# Minibinder mutations against a Macrococcus nuclear transport factor 2 family protein

The binder covers a face of β-sheet on a nuclear transport factor 2 family protein from Macrococcus. This surface mixes aliphatic and aromatic side chains with lysine, arginine and acidic residues. The 94-residue binder lays two helices across it.

Target sequence: MGYVNLFINWKNQDLEKVKKQLSESLKATFVFNGDREVTYNYSQIVNLFEKRFETEQNWTFDVLKRFKRNDEQVVIVNIMRECNDYTLIEPLAVCLLTFKDNKLIRLYMETELVSD

Starting binder sequence: GLSPEEAFRAYWRRLNREIQRKVIPLVAAAVQSDNERAARKAVRLYARKFRKPPPPEVAERFLRRYDVLMEETDDPEEILNRLIAFLEEEEAKQ

Here is the predicted structure of the unmutated complex.
């Protein structure tokens, strides 16, 4: 249940436990608002999580579908966050997550966020 | 009884659920095909067109269009591409 643990630890903003759910060979592709595509490696994603976890946020994960292909599990999920002041300041994202051996090995994200 | 506003909202939620029930299997089928280009295209369609519900009249036409497409082909990628084209046409009518 690798994806469940990842979302629980992400919601709890527990960086060290999130890192345990990521493959060191992780490749994560983000398509930002304006169609700018960036691919991040493991260290860059860890840094992004660290920066995002500097403030308390209400993370929500809505799993749309999951299935297996060979030894991989693929998950399609809506990810959103709300600031503690009860406003939806951050745009929504839809992600395609691929897990192998209960670790995230690939991530593809369509996000309304602006890169930086 | 429900107020007219509550009845309308319930109706719109039902339409959106029907759209999701039809679109998500198409997205999943495209992702499962191991064709990364098709998988990304399917996720993009969902993210950009279906994450928020369309207006009710567009949703109703979408569902009818879906039924017609399912009779014409069983290729998930073809169906998704044609549904994208339909929604783009509807947006252009604004």
């Amino acid at each position: 249940m690798g994806y469940v643990n990842l979302f629980i630890n992400w919601k709890n903003q527990d960086l060290e436990k999130v890192k345990k759910q990521l493959s060191e060979s992780l490749k994560a592709t983000f398509v930002f608002n304006g169609d700018r595509e960036v691919t991040y490696n493991y260290s860059q994603i860890v840094n992004l999580f660290e920066k995002r976890f500097e403030t308390e946020q209400n993370w929500t994960f809505d799993v749309l579908k999951r299935f297996k292909r060979n030894d991989e599990q693929v998950v399609i999920v809506n990810i959103m966050r709300e600031c503690n002041d009860y406003t939806l300041i951050e745009p929504l994202a839809v992600c395609l997550l691929t897990f192998k051996d209960n670790k995230l090995i690939r991530l593809y994200m369509e996000t309304e966020l602006v890169s930086d | 009884g429900l107020s007219p506003e509550e009845a309308f909202r319930a109706y719109w939620r039902r339409l959106n659920r029907e759209i999701q029930r039809k679109v998500i299997p198409l997205v999943a089928a495209a992702v499962q095909s191991d064709n990364e280009r098709a998988a990304r295209k399917a996720v993009r369609l969902y993210a950009r067109k279906f994450r928020k519900p369309p207006p009710p009249e567009v949703a109703e036409r979408f569902l009818r269009r879906y039924d017609v497409l399912m009779e014409e082909t069983d290729d998930p990628e073809e169906i998704l591409n044609r549904l994208i084209a339909f929604l783009e046409e509807e947006e252009a009518k604004q």

Helix 1 lies against target L64, K65 and F67, while helix 2 covers target V94 and Y108 and reaches the acidic D35, E37 and E110. All structures and outcomes here are computed, so they describe how good an interface is predicted to be, with no experiment behind them. Each mutant is compared with the parent sequence, meaning the highest-ranked design up to that point.

1. R40L and A47E change helix 2 together. Binder R40 forms a salt bridge with target E37 and rests on Y108, while binder A47 sits against target V94 and E110. The mutant ranks far lower and is dropped. It has no reliable predicted placement on the target. Losing a positive charge and adding a negative one beside an acidic patch is a plausible cause, but neither mutation can be blamed individually.

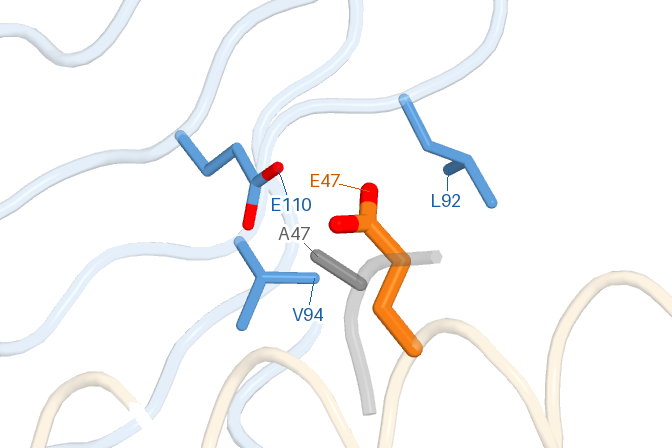
Binder A47E is shown with the old side chain in gray, the new one in orange, and target L92, V94 and E110 in blue. Throughout, dashed lines are the polar contacts of just the one model drawn; some don't hold up in repeat predictions, and the text doesn't count them.

2. V43P replaces a helix 2 valine that lies against target V94, L96 and Y108. Predicted binding is far weaker, and the valine stays. No convincing complex emerges. Proline lacks the backbone NH used in helical hydrogen bonding, so it probably distorts the helix where it meets the sheet.

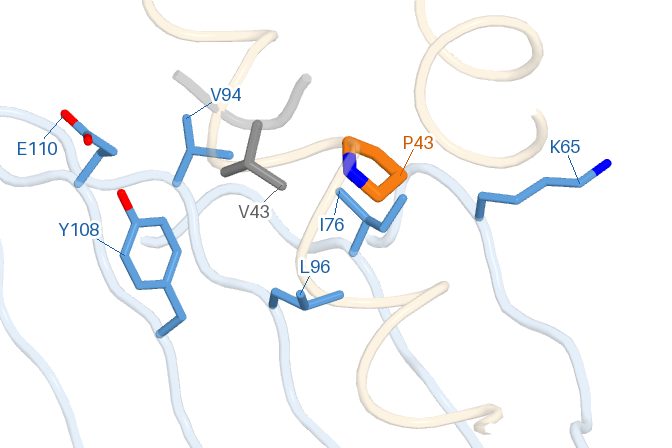
V43P is laid onto the parent's pose, with target K65, I76, V94, L96, Y108 and E110.

3. R44M alters a helix 2 arginine that leans on target E110 and pairs with its charge. The mutant ranks higher and becomes the parent sequence. Methionine still touches E110, without the salt bridge. Elsewhere, binder V31 gains target I76 and binder D34 loses target R69. These shifts do not clearly explain the gain.

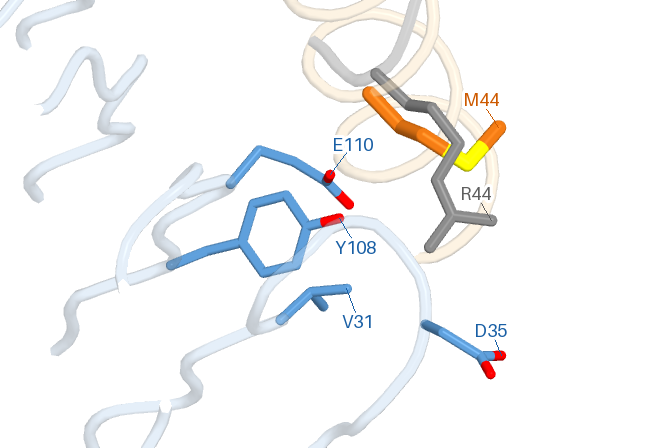
Binder R44M appears with target V31, D35, Y108 and E110.

4. A47G and R51M change helix 2 and the loop after it. Both old residues touch target V94, with A47 also meeting target E110 and R51 forming a salt bridge to target E112. The pair is predicted to be very harmful and is not kept. The binder's position becomes uncertain. Glycine may loosen the helix and methionine cannot pair with a charge, though their separate effects are unknown.

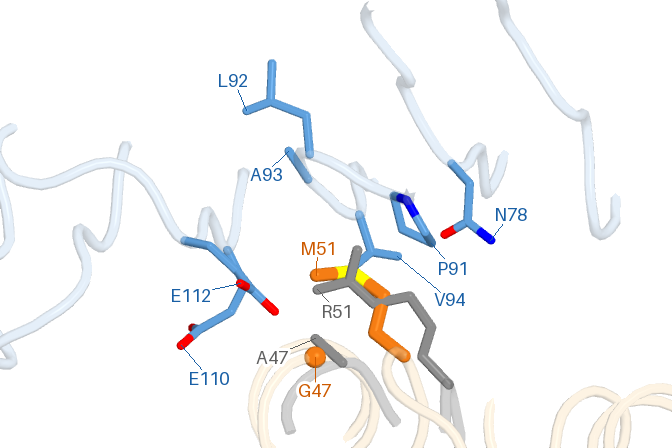
R51M and A47G are shown among target residues including P91, V94, E110 and E112.

5. P25E replaces a helix 1 proline that has no consistent contact with the target. This mutant is predicted to bind more tightly, so the parent sequence now carries P25E and R44M. The glutamate lies along target K65 and forms a salt bridge with it, and binder I24 and V27 both reach target I76. The benefit may come from the new contacts, from a more regular helix without proline, or from both.

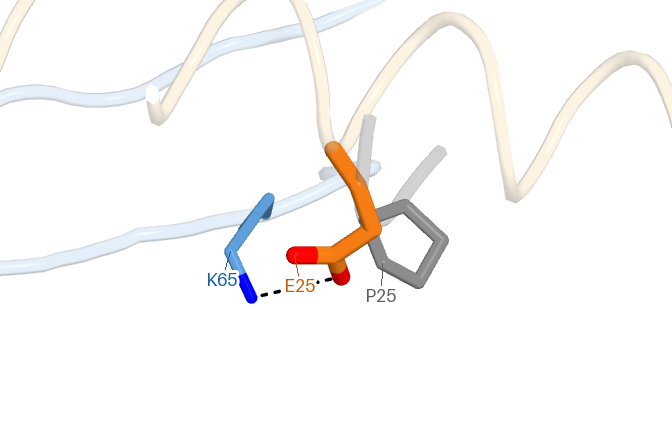
P25E is shown beside target K65.

6. V27Y puts an aromatic ring on helix 1, where valine touches target I76. The mutant ranks lower and is set aside. Tyrosine still meets I76, but binder I24 slips off target K65 and I76, and binder E25 no longer lies along K65. The larger side chain may prop this stretch of helix away from the sheet.

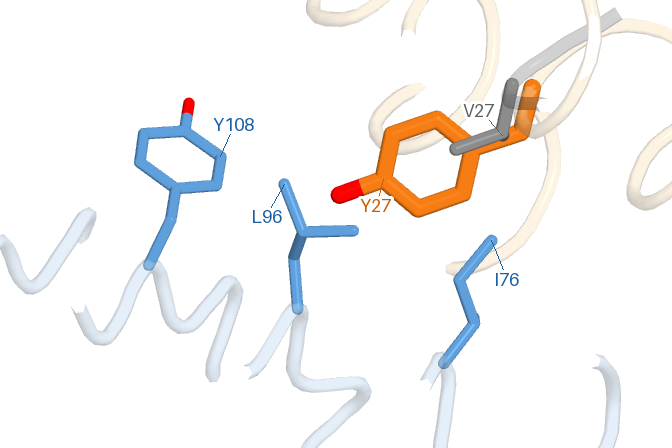
V27Y is drawn with target I76, L96 and Y108.

7. R40K and R51H exchange two binder arginines. R40 engages target E37 and Y108, while R51 lies over target P91, A93 and V94 and pairs with E112. Predicted binding is weaker, and both arginines stay. Lysine keeps the Y108 contact without bridging to E37, and histidine only grazes E112. Arginine's reach and broad charged group may matter at either site, but the mutations are not separated.

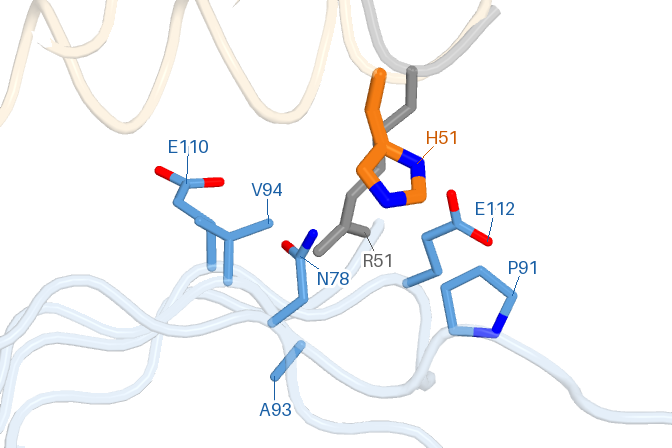
R51H is drawn with target N78, P91, A93, V94, E110 and E112.

8. I24Y changes a helix 1 isoleucine nestled against target L64, K65 and I76. The mutant is predicted to bind much more weakly and is discarded. Tyrosine retains L64 and K65 but not I76, and binder E25 and A28 both lose target K65. The ring seems too bulky to let its neighbours settle onto the strand.

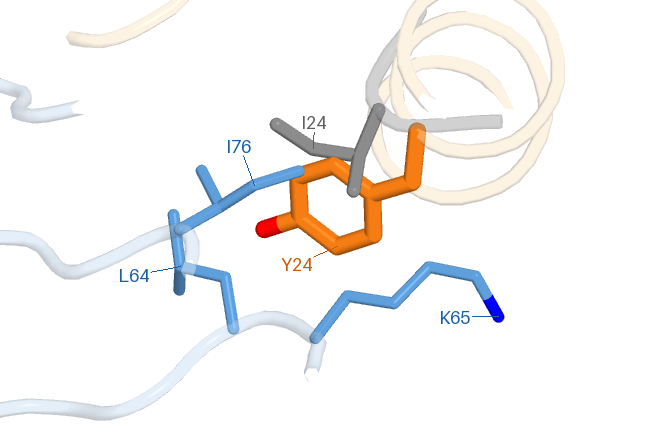
I24Y appears with target L64, K65 and I76.

9. I24V and R40F alter both helices. Binder I24 contacts target L64, K65 and I76, and binder R40 contacts target E37 and Y108. The mutant ranks far lower, leaving the parent sequence unchanged. Valine keeps L64 and K65. Phenylalanine rests on target V31 and Y108 but cannot pair with E37, and binder R48 loses its bridge to target E110. Poorer charge pairing is a possible cause, although this mutant alone cannot assign it.

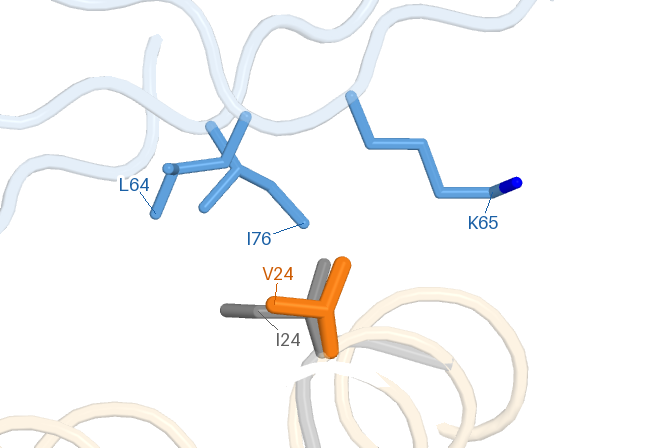
I24V is shown with target L64, K65 and I76.

10. E25P and V31I both fall in helix 1. Binder E25 pairs with target K65, while binder V31 sits among target F67, R69, V74 and L96 and hydrogen bonds to R69 through its backbone. Predicted binding is far weaker, and neither mutation is kept. Proline makes no lasting contact, and isoleucine lies on target K65 and I76, suggesting a displaced helix. Restoring proline undoes an earlier gain, but the share due to V31I is unknown.

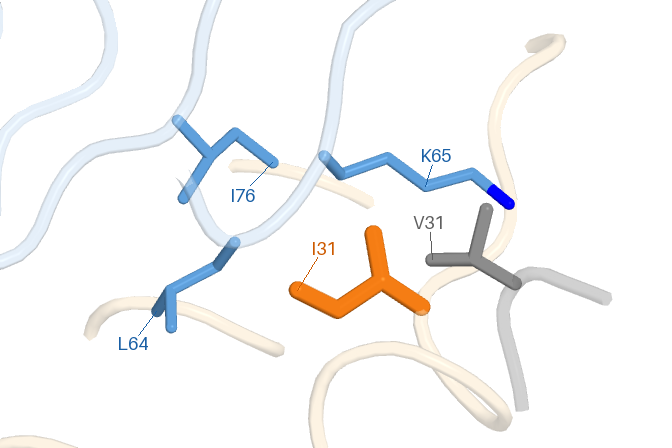
V31I is shown with the old binder laid onto the new pose, beside target L64, K65 and I76.

11. V31W enlarges the same binder valine, in its cluster of target F67, R69, V74 and L96. The mutation is predicted to be harmful, so valine remains. Tryptophan keeps all those partners and the backbone hydrogen bond. The contacts therefore do not explain the drop, though the site may fit a compact side chain more comfortably.

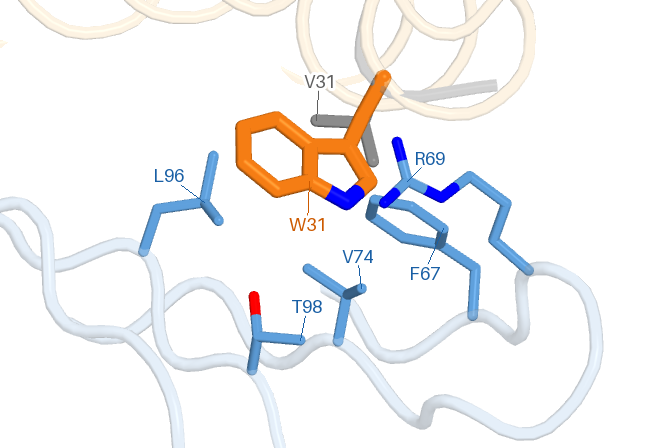
V31W is drawn with target F67, R69, V74, L96 and T98.

12. Q32E adds a charge to helix 1, where glutamine rests on target F67 and hydrogen bonds to the backbone of target K68. The mutant ranks about the same and is not adopted. Glutamate keeps the F67 contact and loses the hydrogen bond, which suggests that this bond contributes little.

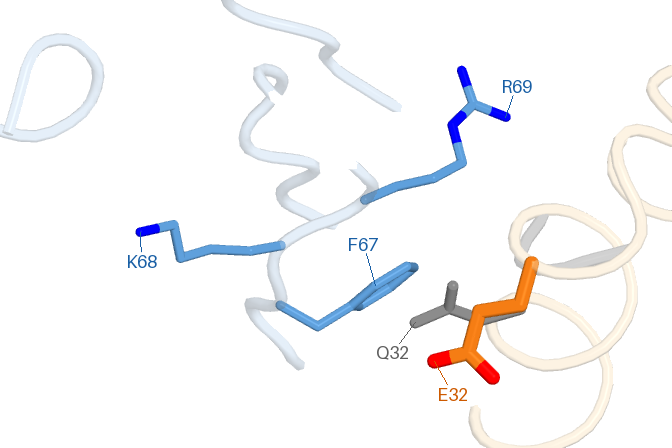
Q32E appears with target F67, K68 and R69.

13. M44R and Y46L change helix 2. Binder M44 touches target E110, while binder Y46 lies on target L64 and V94 and hydrogen bonds to N78. Together they are predicted to be helpful, and both enter the parent sequence. Arginine forms salt bridges with target D35 and E110, and leucine keeps only V94. New hydrogen bonds join binder R40 to target Y108 and binder R48 to the backbone of target F32. The smaller leucine may let the helix settle toward the acidic patch. Since methionine ranks above arginine in mutant 3, the preference at position 44 may depend on its surroundings, and neither mutation earns the credit alone.

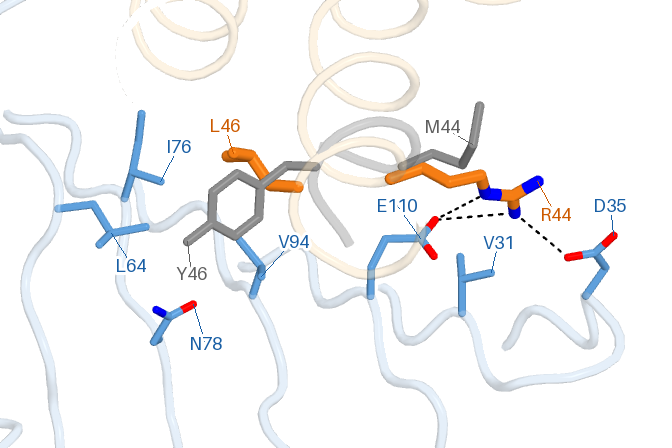
Y46L and M44R are shown with target V31, D35, L64, I76, N78, V94 and E110.

14. A28D replaces a helix 1 alanine that faces target K65 and F67. The mutant is predicted to bind more weakly and is dropped. Aspartate touches only F67, while binder E25, V31 and Q32 lose contacts with target K65, L96 and F67, respectively. Despite the nearby lysine, a short carboxylate is probably costly to shield from water against an aromatic ring.

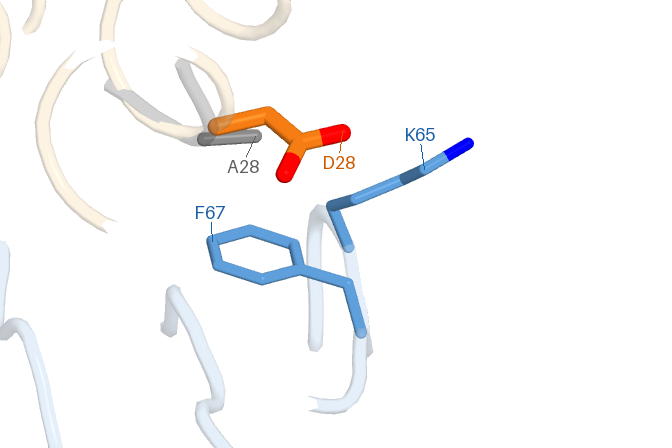
A28D is drawn with target K65 and F67.

15. V27Y is now made in the parent sequence carrying R44 and L46, where binder V27 still touches target I76. The mutant ranks far lower, and valine is retained. There is no dependable bound arrangement to inspect. Crowding by the ring would fit both this result and the milder loss in mutant 6.

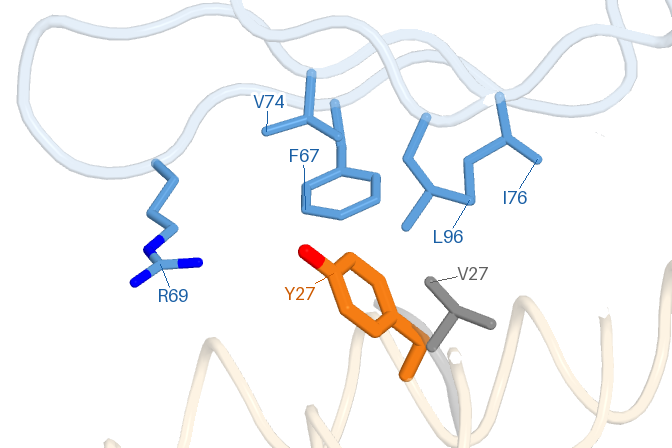
V27Y appears with target F67, R69, V74, I76 and L96.

16. I24V, this time alone, trims a methyl group from the binder residue lying on target L64 and K65. Predicted binding is essentially unchanged, and the parent sequence keeps isoleucine. Valine holds both contacts, and binder R51 gains a salt bridge to target E90. A smaller branched side chain appears sufficient. This points toward R40F as the main problem in mutant 9, though that mutant has a different parent.

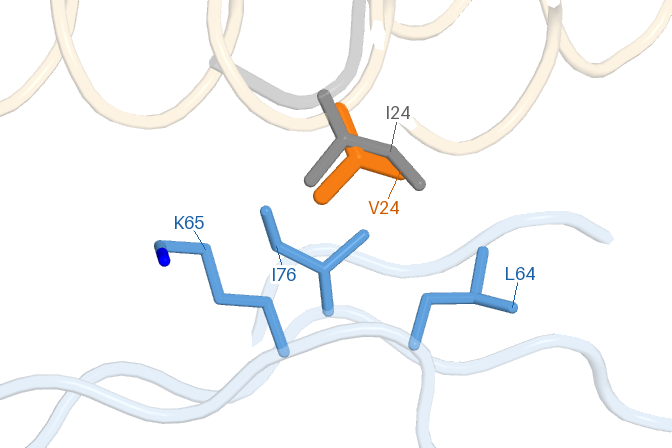
I24V is drawn beside target L64, K65 and I76.

17. I24F substitutes a phenyl ring for the same isoleucine on target L64 and K65. The mutation is predicted to be strongly harmful and is not carried forward. Phenylalanine keeps both partners and adds target I76, but binder E25 and A28 lose target K65, and binder V31 loses target L96. Binder R40 also comes near the like-charged target R106. As with tyrosine, the ring seems to fit only by unsettling other parts of the interface.

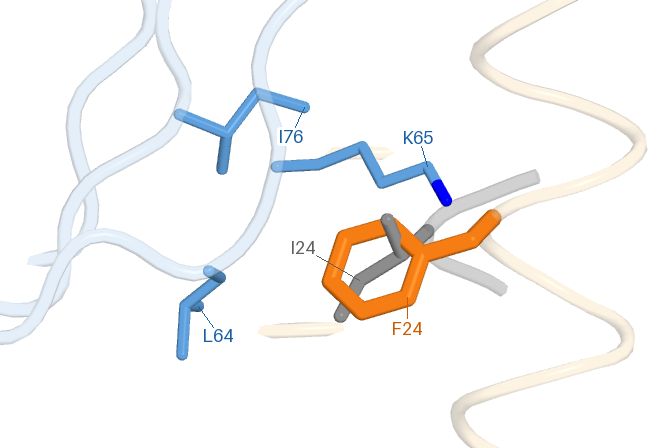
I24F is shown with target L64, K65 and I76.

18. A28I enlarges the binder alanine that touches target K65 and F67. The mutant ranks level with the parent sequence, which stays as it is. Isoleucine keeps both contacts, although binder E25 loses its salt bridge to K65. Set beside A28D, this suggests that the position tolerates nonpolar bulk better than negative charge, and that the E25 salt bridge is not essential.

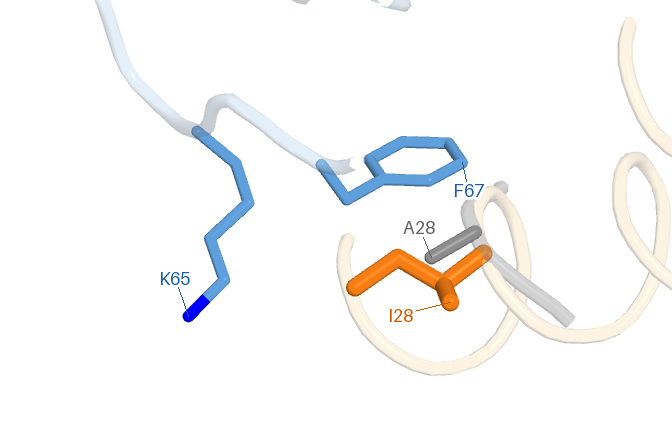
A28I appears with target K65 and F67.

The best design overall is mutant 13, which ranks far above the start and has a confidently predicted interface. It differs from the start by P25E and Y46L, since position 44 returns to arginine.

Final binder sequence: GLSPEEAFRAYWRRLNREIQRKVIELVAAAVQSDNERAARKAVRLLARKFRKPPPPEVAERFLRRYDVLMEETDDPEEILNRLIAFLEEEEAKQ

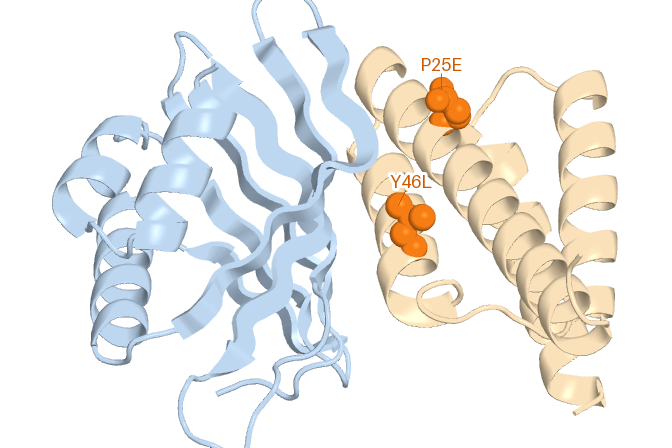
The final complex is shown with the target in pale blue, the binder in pale orange, and side chains that differ from the start as orange spheres.

On helix 1, the predictions favor compact nonpolar side chains over the target's L64, F67, V74, I76 and L96. Binder position 24 takes isoleucine or valine, 27 and 31 do best with valine, and 28 accepts alanine or isoleucine. Glutamate is preferred to proline at 25, beside target K65.

On helix 2 and the following loop, the favored binder places V43, L46 and A47 over target V94. Its arginines at 40, 44, 48 and 51 reach target D35, E37, E110 and E112. Support for the individual arginines is uneven: 40 and 51 change only in double mutants, 48 is never varied, and 44 also works as methionine.

The predictions argue against aromatic rings at binder positions 24, 27 and 31, aspartate at 28, and proline at 25 or 43. They also disfavor combinations that remove arginine from 40 or 51. Overall, they favor intact helices that lie close to the sheet on modest aliphatic side chains, with long positive side chains extending to the acidic patch.